# Side chains at the interface of a minibinder and an anti-sigma factor antagonist

The starting design is an 81-residue minibinder that rests helices 2 and 3, and the loop between them, against an anti-sigma factor antagonist from unclassified Spirochaetota. All structures and binding outcomes here are computed, not measured.

Target: MDIQIKEESDVVNIMVFGDIEMMSIKNFKEKLFEIGNNLDKNIEIDLSNVDYIDSSGVGVLISLLKLQKKKGKNLNIKKVSSKVLSVLKLSSLSDVFEM

Starting design: PTEADRAGLRRIRARFKASLATASPEDREKIRAIILNIEVKLETGDTFFAPLRDKFRAKFAGVFARYGFDLDEFMRILTAP

This is the structural model for those sequences.
Amino acid sequence: MDIQIKEESDVVNIMVFGDIEMMSIKNFKEKLFEIGNNLDKNIEIDLSNVDYIDSSGVGVLISLLKLQKKKGKNLNIKKVSSKVLSVLKLSSLSDVFEM
Amino acid sequence: PTEADRAGLRRIRARFKASLATASPEDREKIRAIILNIEVKLETGDTFFAPLRDKFRAKFAGVFARYGFDLDEFMRILTAP
Repeated sequence: MDIQIKEESDVVNIMVFGDIEMMSIKNFKEKLFEIGNNLDKNIEIDLSNVDYIDSSGVGVLISLLKLQKKKGKNLNIKKVSSKVLSVLKLSSLSDVFEM
Repeated sequence: PTEADRAGLRRIRARFKASLATASPEDREKIRAIILNIEVKLETGDTFFAPLRDKFRAKFAGVFARYGFDLDEFMRILTAP
């Protein structure tokens, strides 16, 4: 799993490549929270290159959403693969992320 | 959630997992979604589901009734801090 980060004036763009699951979750969590803890900016996440996410990955995104809300900032999931979108919509987690 | 509530979620998850082999295609998709919600609650302990209570009832009441689970008890645990 790879993560690309592009910091702009008002927003940090995060692009994720590969599956988000228990085997890769430590790096995913560390990198996202490094951004969330150290930058006072809105975060936009592109999951279009992610074909699978499990409960651990969703848990990290929820925890980051909570961090952003405490800071008065947003977390937006701008792009998702059709596979991931279907899962999030059926579980109502898309409503949590306001997708 | 308490340790008793966590154990309750794990029991519900196990029963739903066991039901997948015989469930209809529509129920299988809903059951997988319920399992994901249980796992997210167990991972995070989060209350993000509380504002979604009515949507969860509308979406899943039929499945809970068909498989004999107490939806109100499930929703209490899912939405608890």

On binder helix 2, A33, L36, V40 and T44 cover target S55, V58, G59, L90, S91 and L93, while N37 hydrogen-bonds to the target's S91 backbone. The binder loop lies near target I62 and K66, and helix 3 meets target K89, S92 and D95. Each round mutates the baseline, the best binder so far.

## 1. T44→N/F49→W

T44 sits against target G59, and loop residue F49 against target L93. Predicted binding is preserved, and the baseline stands. N44 only grazes target G59 and S63, and W49 finds no steady partner, suggesting neither original contact is essential.

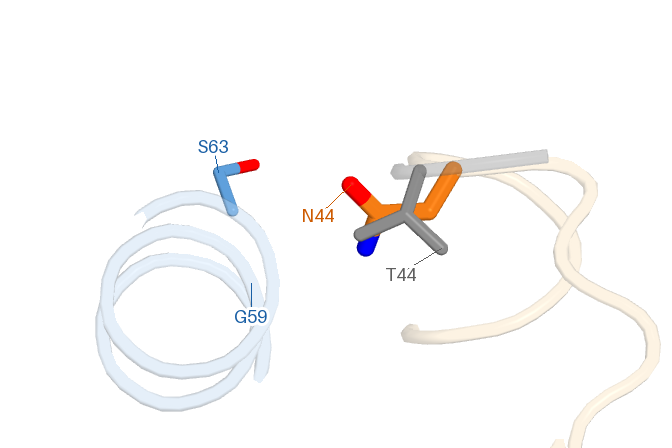
T44→N beside target G59 and S63, with the old side chain gray, the new one orange and target residues blue. Only one of the repeated predictions is pictured each time, with dashes for its possible hydrogen bonds; the text counts only contacts that most of the models share.

## 2. E29→I/V40→A

On helix 2, E29 brushes target L90 and V40 nestles against target S55 and V58. My summary of the prediction is much worse. The binder cannot be placed reliably. I suspect alanine leaves a cavity, though neither mutation is tested alone.

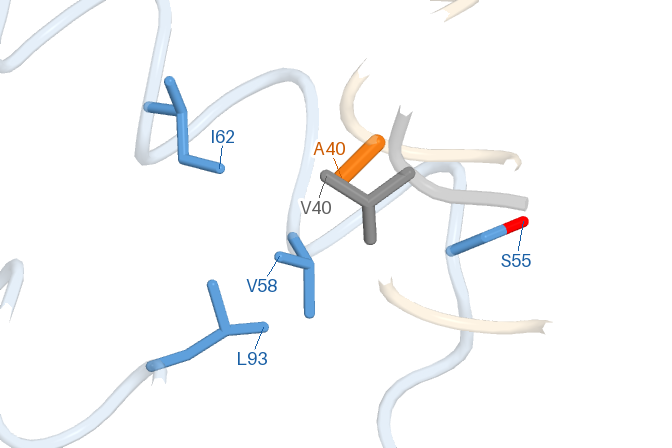
V40→A with target S55, V58, I62 and L93.

## 3. E29→L/K59→D

E29 skims target L90, while K59 on helix 3 hydrogen-bonds to the target's S92 and K89 backbone. This variant is predicted to bind about as strongly as the baseline and is not kept. D59 loses those bonds, but L29 settles onto target L90 and binder K55 bonds to target S92, which may compensate.

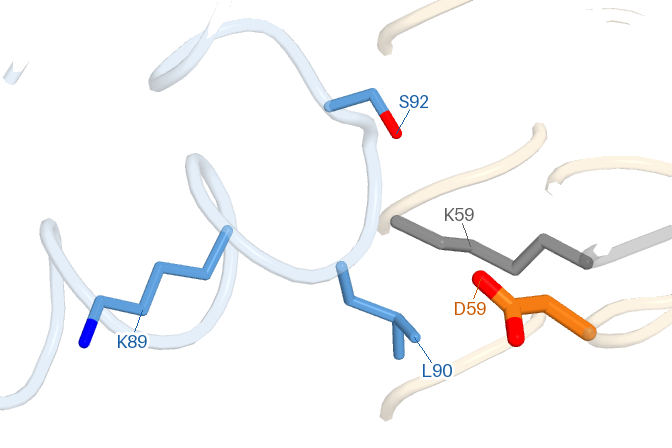
K59→D with target K89, L90 and S92.

## 4. A33→M/K55→S

A33 tucks against target L90 and S91, and K55 on helix 3 forms a salt bridge with target D95. With both mutations in place, predicted binding falls sharply. No dependable complex emerges. Methionine may overfill the alanine's space, and losing the charge could also hurt.

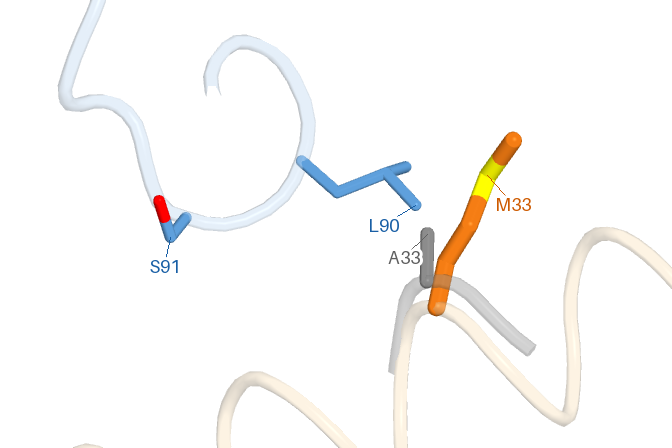
A33→M with target L90 and S91.

## 5. T44→Y

T44, late in helix 2, covers target G59. The variant is modelled as an equally effective binder, so threonine stays. Y44 covers the same glycine, and binder E39 gains a hydrogen bond to target S55. The position seems tolerant of size.

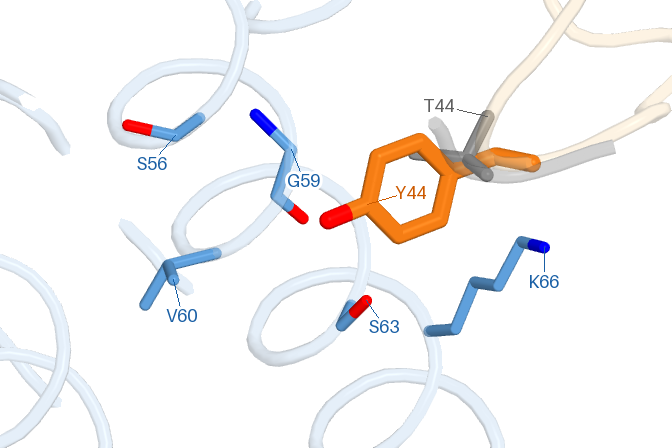
T44→Y with target S56, G59, V60, S63 and K66.

## 6. F56→Y/K59→Y

On helix 3, F56 has no steady target contact, while K59 bonds to target K89 and S92. Computed binding is preserved, leaving the baseline unchanged. Y56 just reaches target S92, and Y59 target L90. Again the lysine's hydrogen bonds look dispensable.

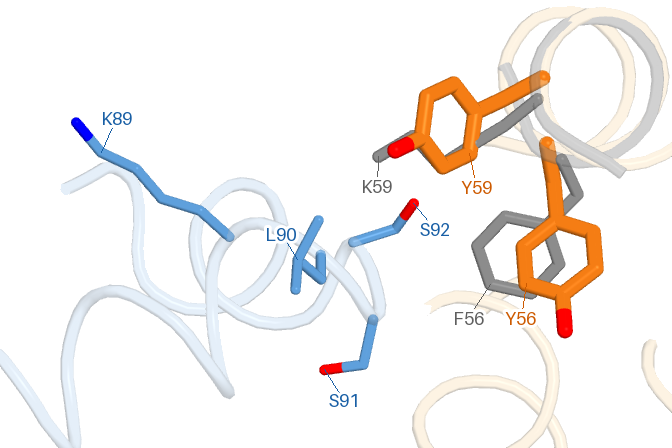
F56→Y and K59→Y with target K89, L90, S91 and S92.

## 7. A33→I/F60→S

A33 lies against target L90 and S91, and F60 on helix 3 grazes that same leucine. In a word, the prediction is worse. The binder's placement is uncertain. Branched isoleucine may crowd the interface, or serine may weaken the binder's own packing.

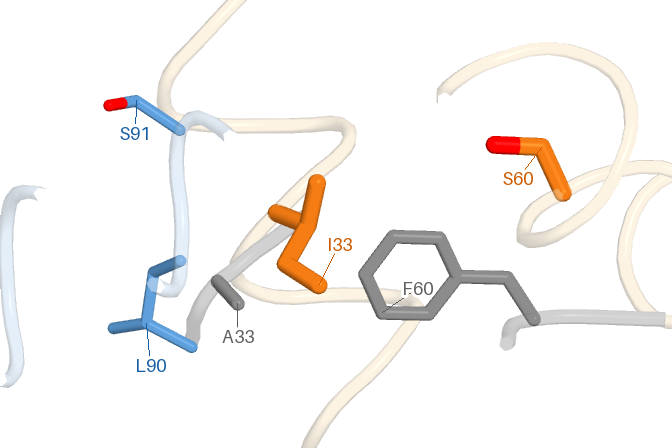
A33→I and F60→S with target L90 and S91.

## 8. E29→R/E43→R

Both helix 2 glutamates make glancing contacts, E29 with target L90 and E43 with target M22, S55 and S56. This variant is predicted to bind more strongly and becomes the baseline.

R29 remains peripheral, but R43 lies along target S55 and S56 and hydrogen-bonds to the former. Binder E39 also engages target S55, and binder K55 packs against target D95. Arginine's reach and hydrogen-bond donors plausibly suit these serines, though either mutation could contribute.

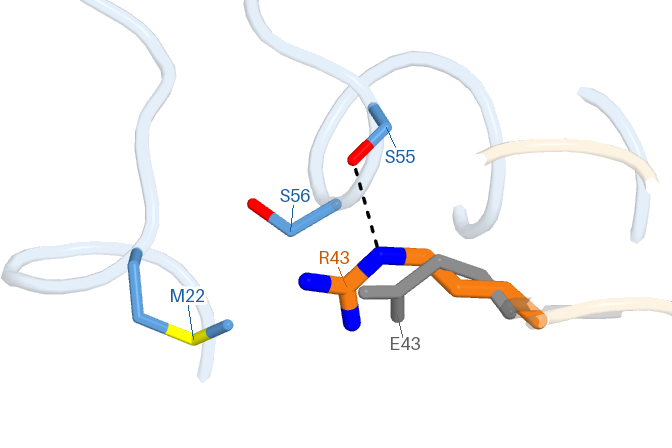
E43→R with target M22, S55 and S56.

## 9. A33→K/K59→R

A33 faces target L90 and S91, and K59 bonds to target K89 and S92. With this pair in place, predicted binding drops steeply. There is no trustworthy pose to inspect. Since position 59 tolerates more drastic changes, crowding at 33 is my likelier explanation.

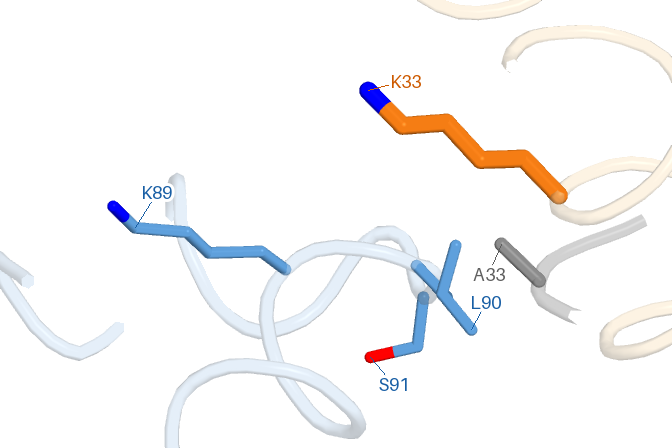
A33→K with target K89, L90 and S91.

## 10. D46→S/F48→I

In the loop, D46 makes a salt bridge with target K66, and F48 rests on target I62, L93 and V96. The variant is expected to be about as effective as the baseline and is not retained. S46 loses the bridge and merely brushes target I62, while I48 holds target I62 and V96. Both effects could be small, or they could cancel.

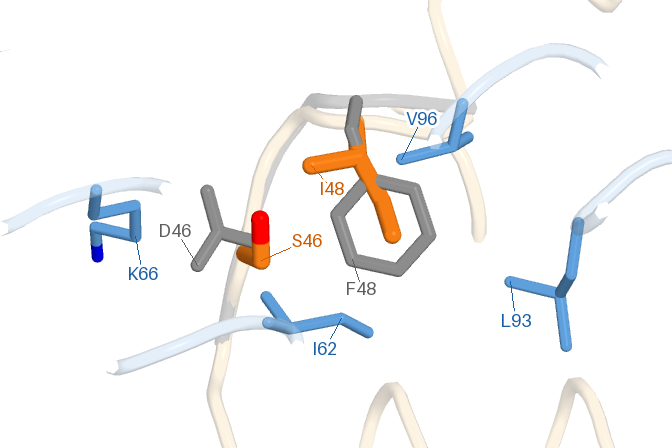
D46→S and F48→I with target I62, K66, L93 and V96.

## 11. K30→N/D46→R

K30 on helix 2 skims target L90, and D46 pairs with target K66. Predicted binding is severely impaired. No convincing arrangement results. Arginine may repel the target lysine, a penalty serine would avoid, but I cannot exclude an effect of N30.

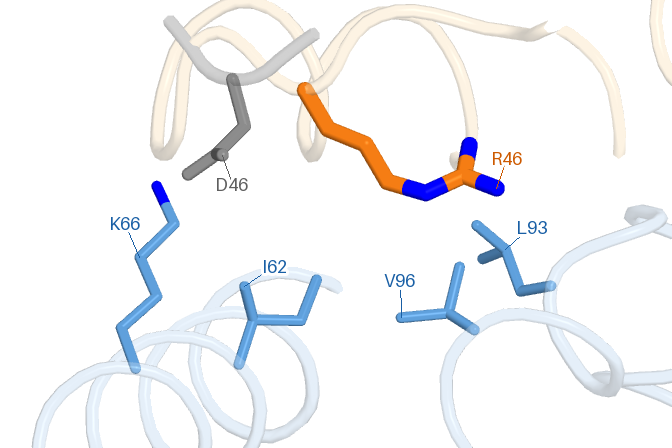
D46→R with target I62, K66, L93 and V96.

## 12. F48→I

F48 occupies the hydrophobic patch of target I62, L93 and V96. My word for this prediction is better, and I48 is carried forward.

Isoleucine keeps only target I62 and V96, and target S55 loses its hydrogen bond from binder R43 and its packing with binder E39. The contacts therefore don't explain the gain, although a compact side chain may fit more comfortably. Comparison with round 10 suggests that D46→S offsets this benefit.

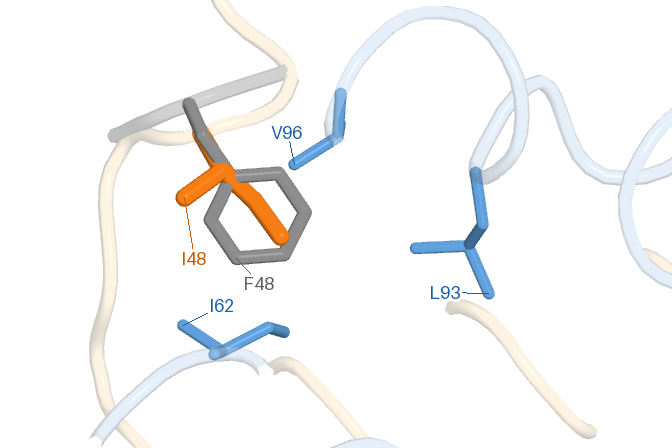
F48→I with target I62, L93 and V96.

## 13. E39→K/R43→M

On helix 2, E39 hydrogen-bonds to target S55, and R43 lies across target S55 and S56. This variant is predicted to bind more weakly than the baseline. K39 and M43 both pack against target S55 without hydrogen-bonding, so its hydroxyl may be left unsatisfied.

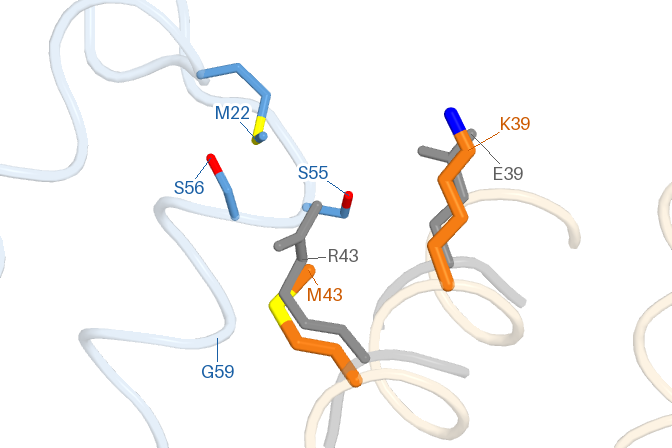
E39→K and R43→M with target M22, S55, S56 and G59.

## 14. N37→H/K55→L

N37 packs against target S91 and bonds to its backbone, while K55 pairs with target D95. With these mutations, modelled binding falls a long way.

H37 keeps the hydrogen bond but not the packing, and L55 touches target D95 without a salt bridge. Other contacts rearrange, with binder L36 leaving target L93 and binder I48 leaving target I62. Either mutation might be shifting how the binder sits.

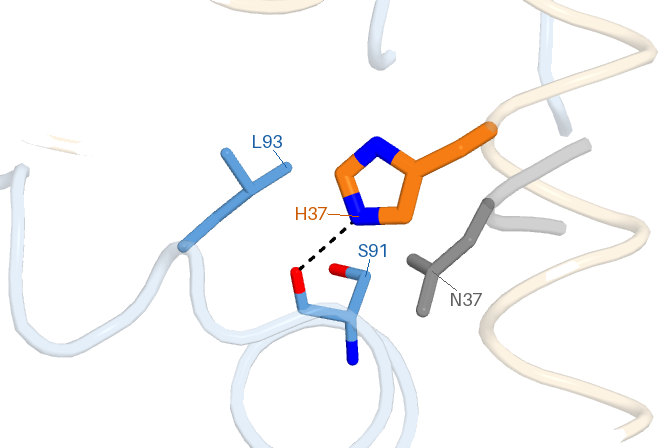
N37→H with target S91 and L93.

## 15. R43→Q/L52→H

R43 covers target S55 and S56, and L52 on helix 3 meets target S92 and D95. The variant is a weaker predicted binder. Q43 hydrogen-bonds to target S55 but leaves target S56, and H52 retains only target D95. Reduced packing probably outweighs the added bond.

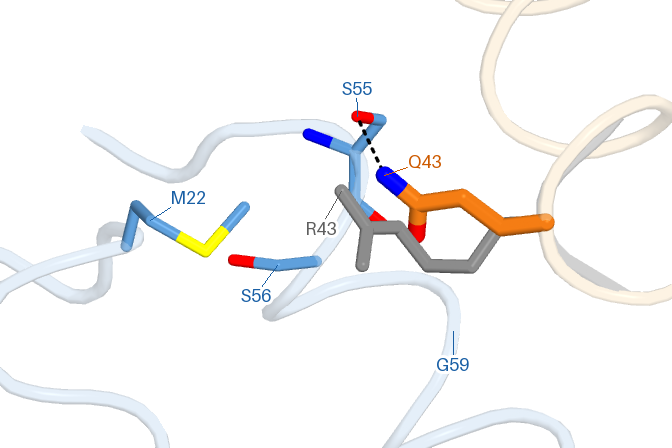
R43→Q with target M22, S55, S56 and G59.

## 16. F56→L/F69→V

In this baseline F56 leans on target S92, while loop residue F69 has no lasting target contact. Predicted binding is greatly improved, and both mutations are kept.

L56 still meets target S92, and V69 stays off the interface. Binder R43 regains its bond to target S55, while binder D46 loses packing with target K66. These modest changes hardly explain so large a gain; better packing within the binder is one possibility.

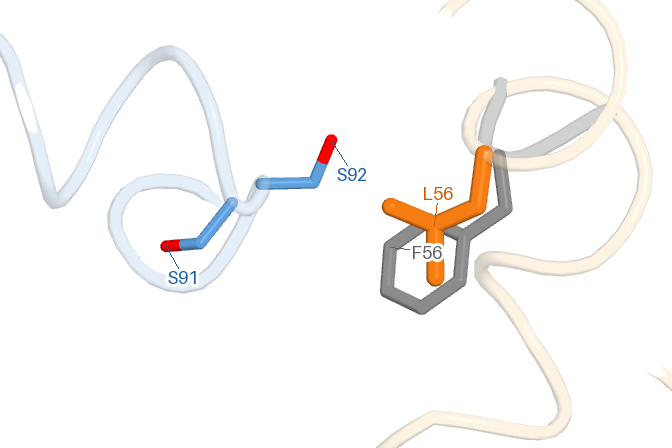
F56→L with target S91 and S92.

## 17. L36→E/I48→L

L36 on helix 2 contacts target D54, S55 and L93, and I48 contacts target I62 and V96. I'd sum up the prediction as far worse. L48 keeps both partners, but E36 retains only target S55. Despite some contacts gained elsewhere, a carboxylate between the target's acidic D54 and hydrophobic L93 is probably costly.

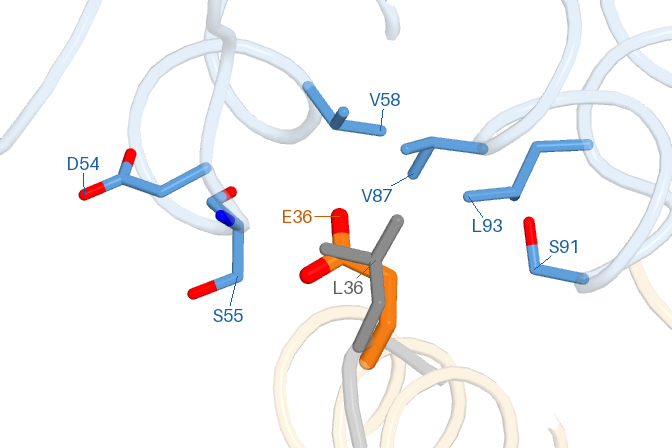
L36→E with target D54, S55, V58, V87, S91 and L93.

## What this target wants

The best design comes from round 16. It carries E29→R/E43→R/F48→I/F56→L/F69→V, has a confidently modelled interface, and is predicted to bind far better than the start.

Final design: PTEADRAGLRRIRARFKASLATASPEDRRKIRAIILNIEVKLRTGDTIFAPLRDKLRAKFAGVFARYGVDLDEFMRILTAP

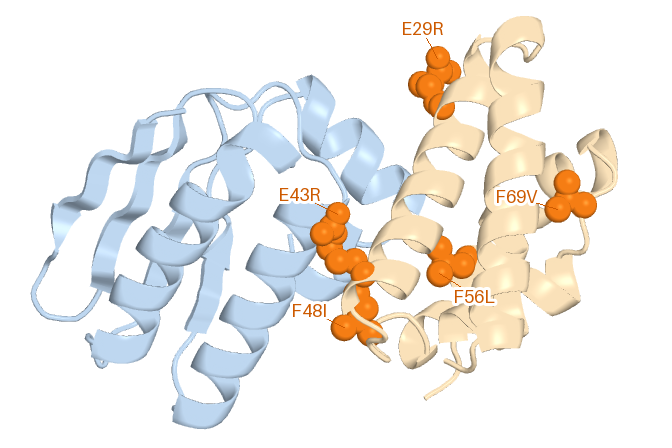
The final complex, with the target pale blue, the binder pale orange and side chains that differ from the start as orange spheres.

The predictions favor a closely fitted helix 2: small A33 against target L90 and S91, hydrophobic L36 and V40 near target L93 and V58, N37 bonding to the target backbone, and a long hydrogen-bond donor at 43 beside target S55. In the loop, they favor an acid at 46 opposite target K66, and isoleucine over phenylalanine at 48. On helix 3, they favor leucines at 52 and 56 against target S92, with K55 opposite target D95. Binder positions 44, 49 and 59 appear forgiving.

Most mutations come in pairs, so individual preferences are largely inferred. With that caveat, the predictions argue against bulk at binder position 33, a smaller residue at 40, negative charge at 36, positive charge at 46, and removing the salt bridge at 55.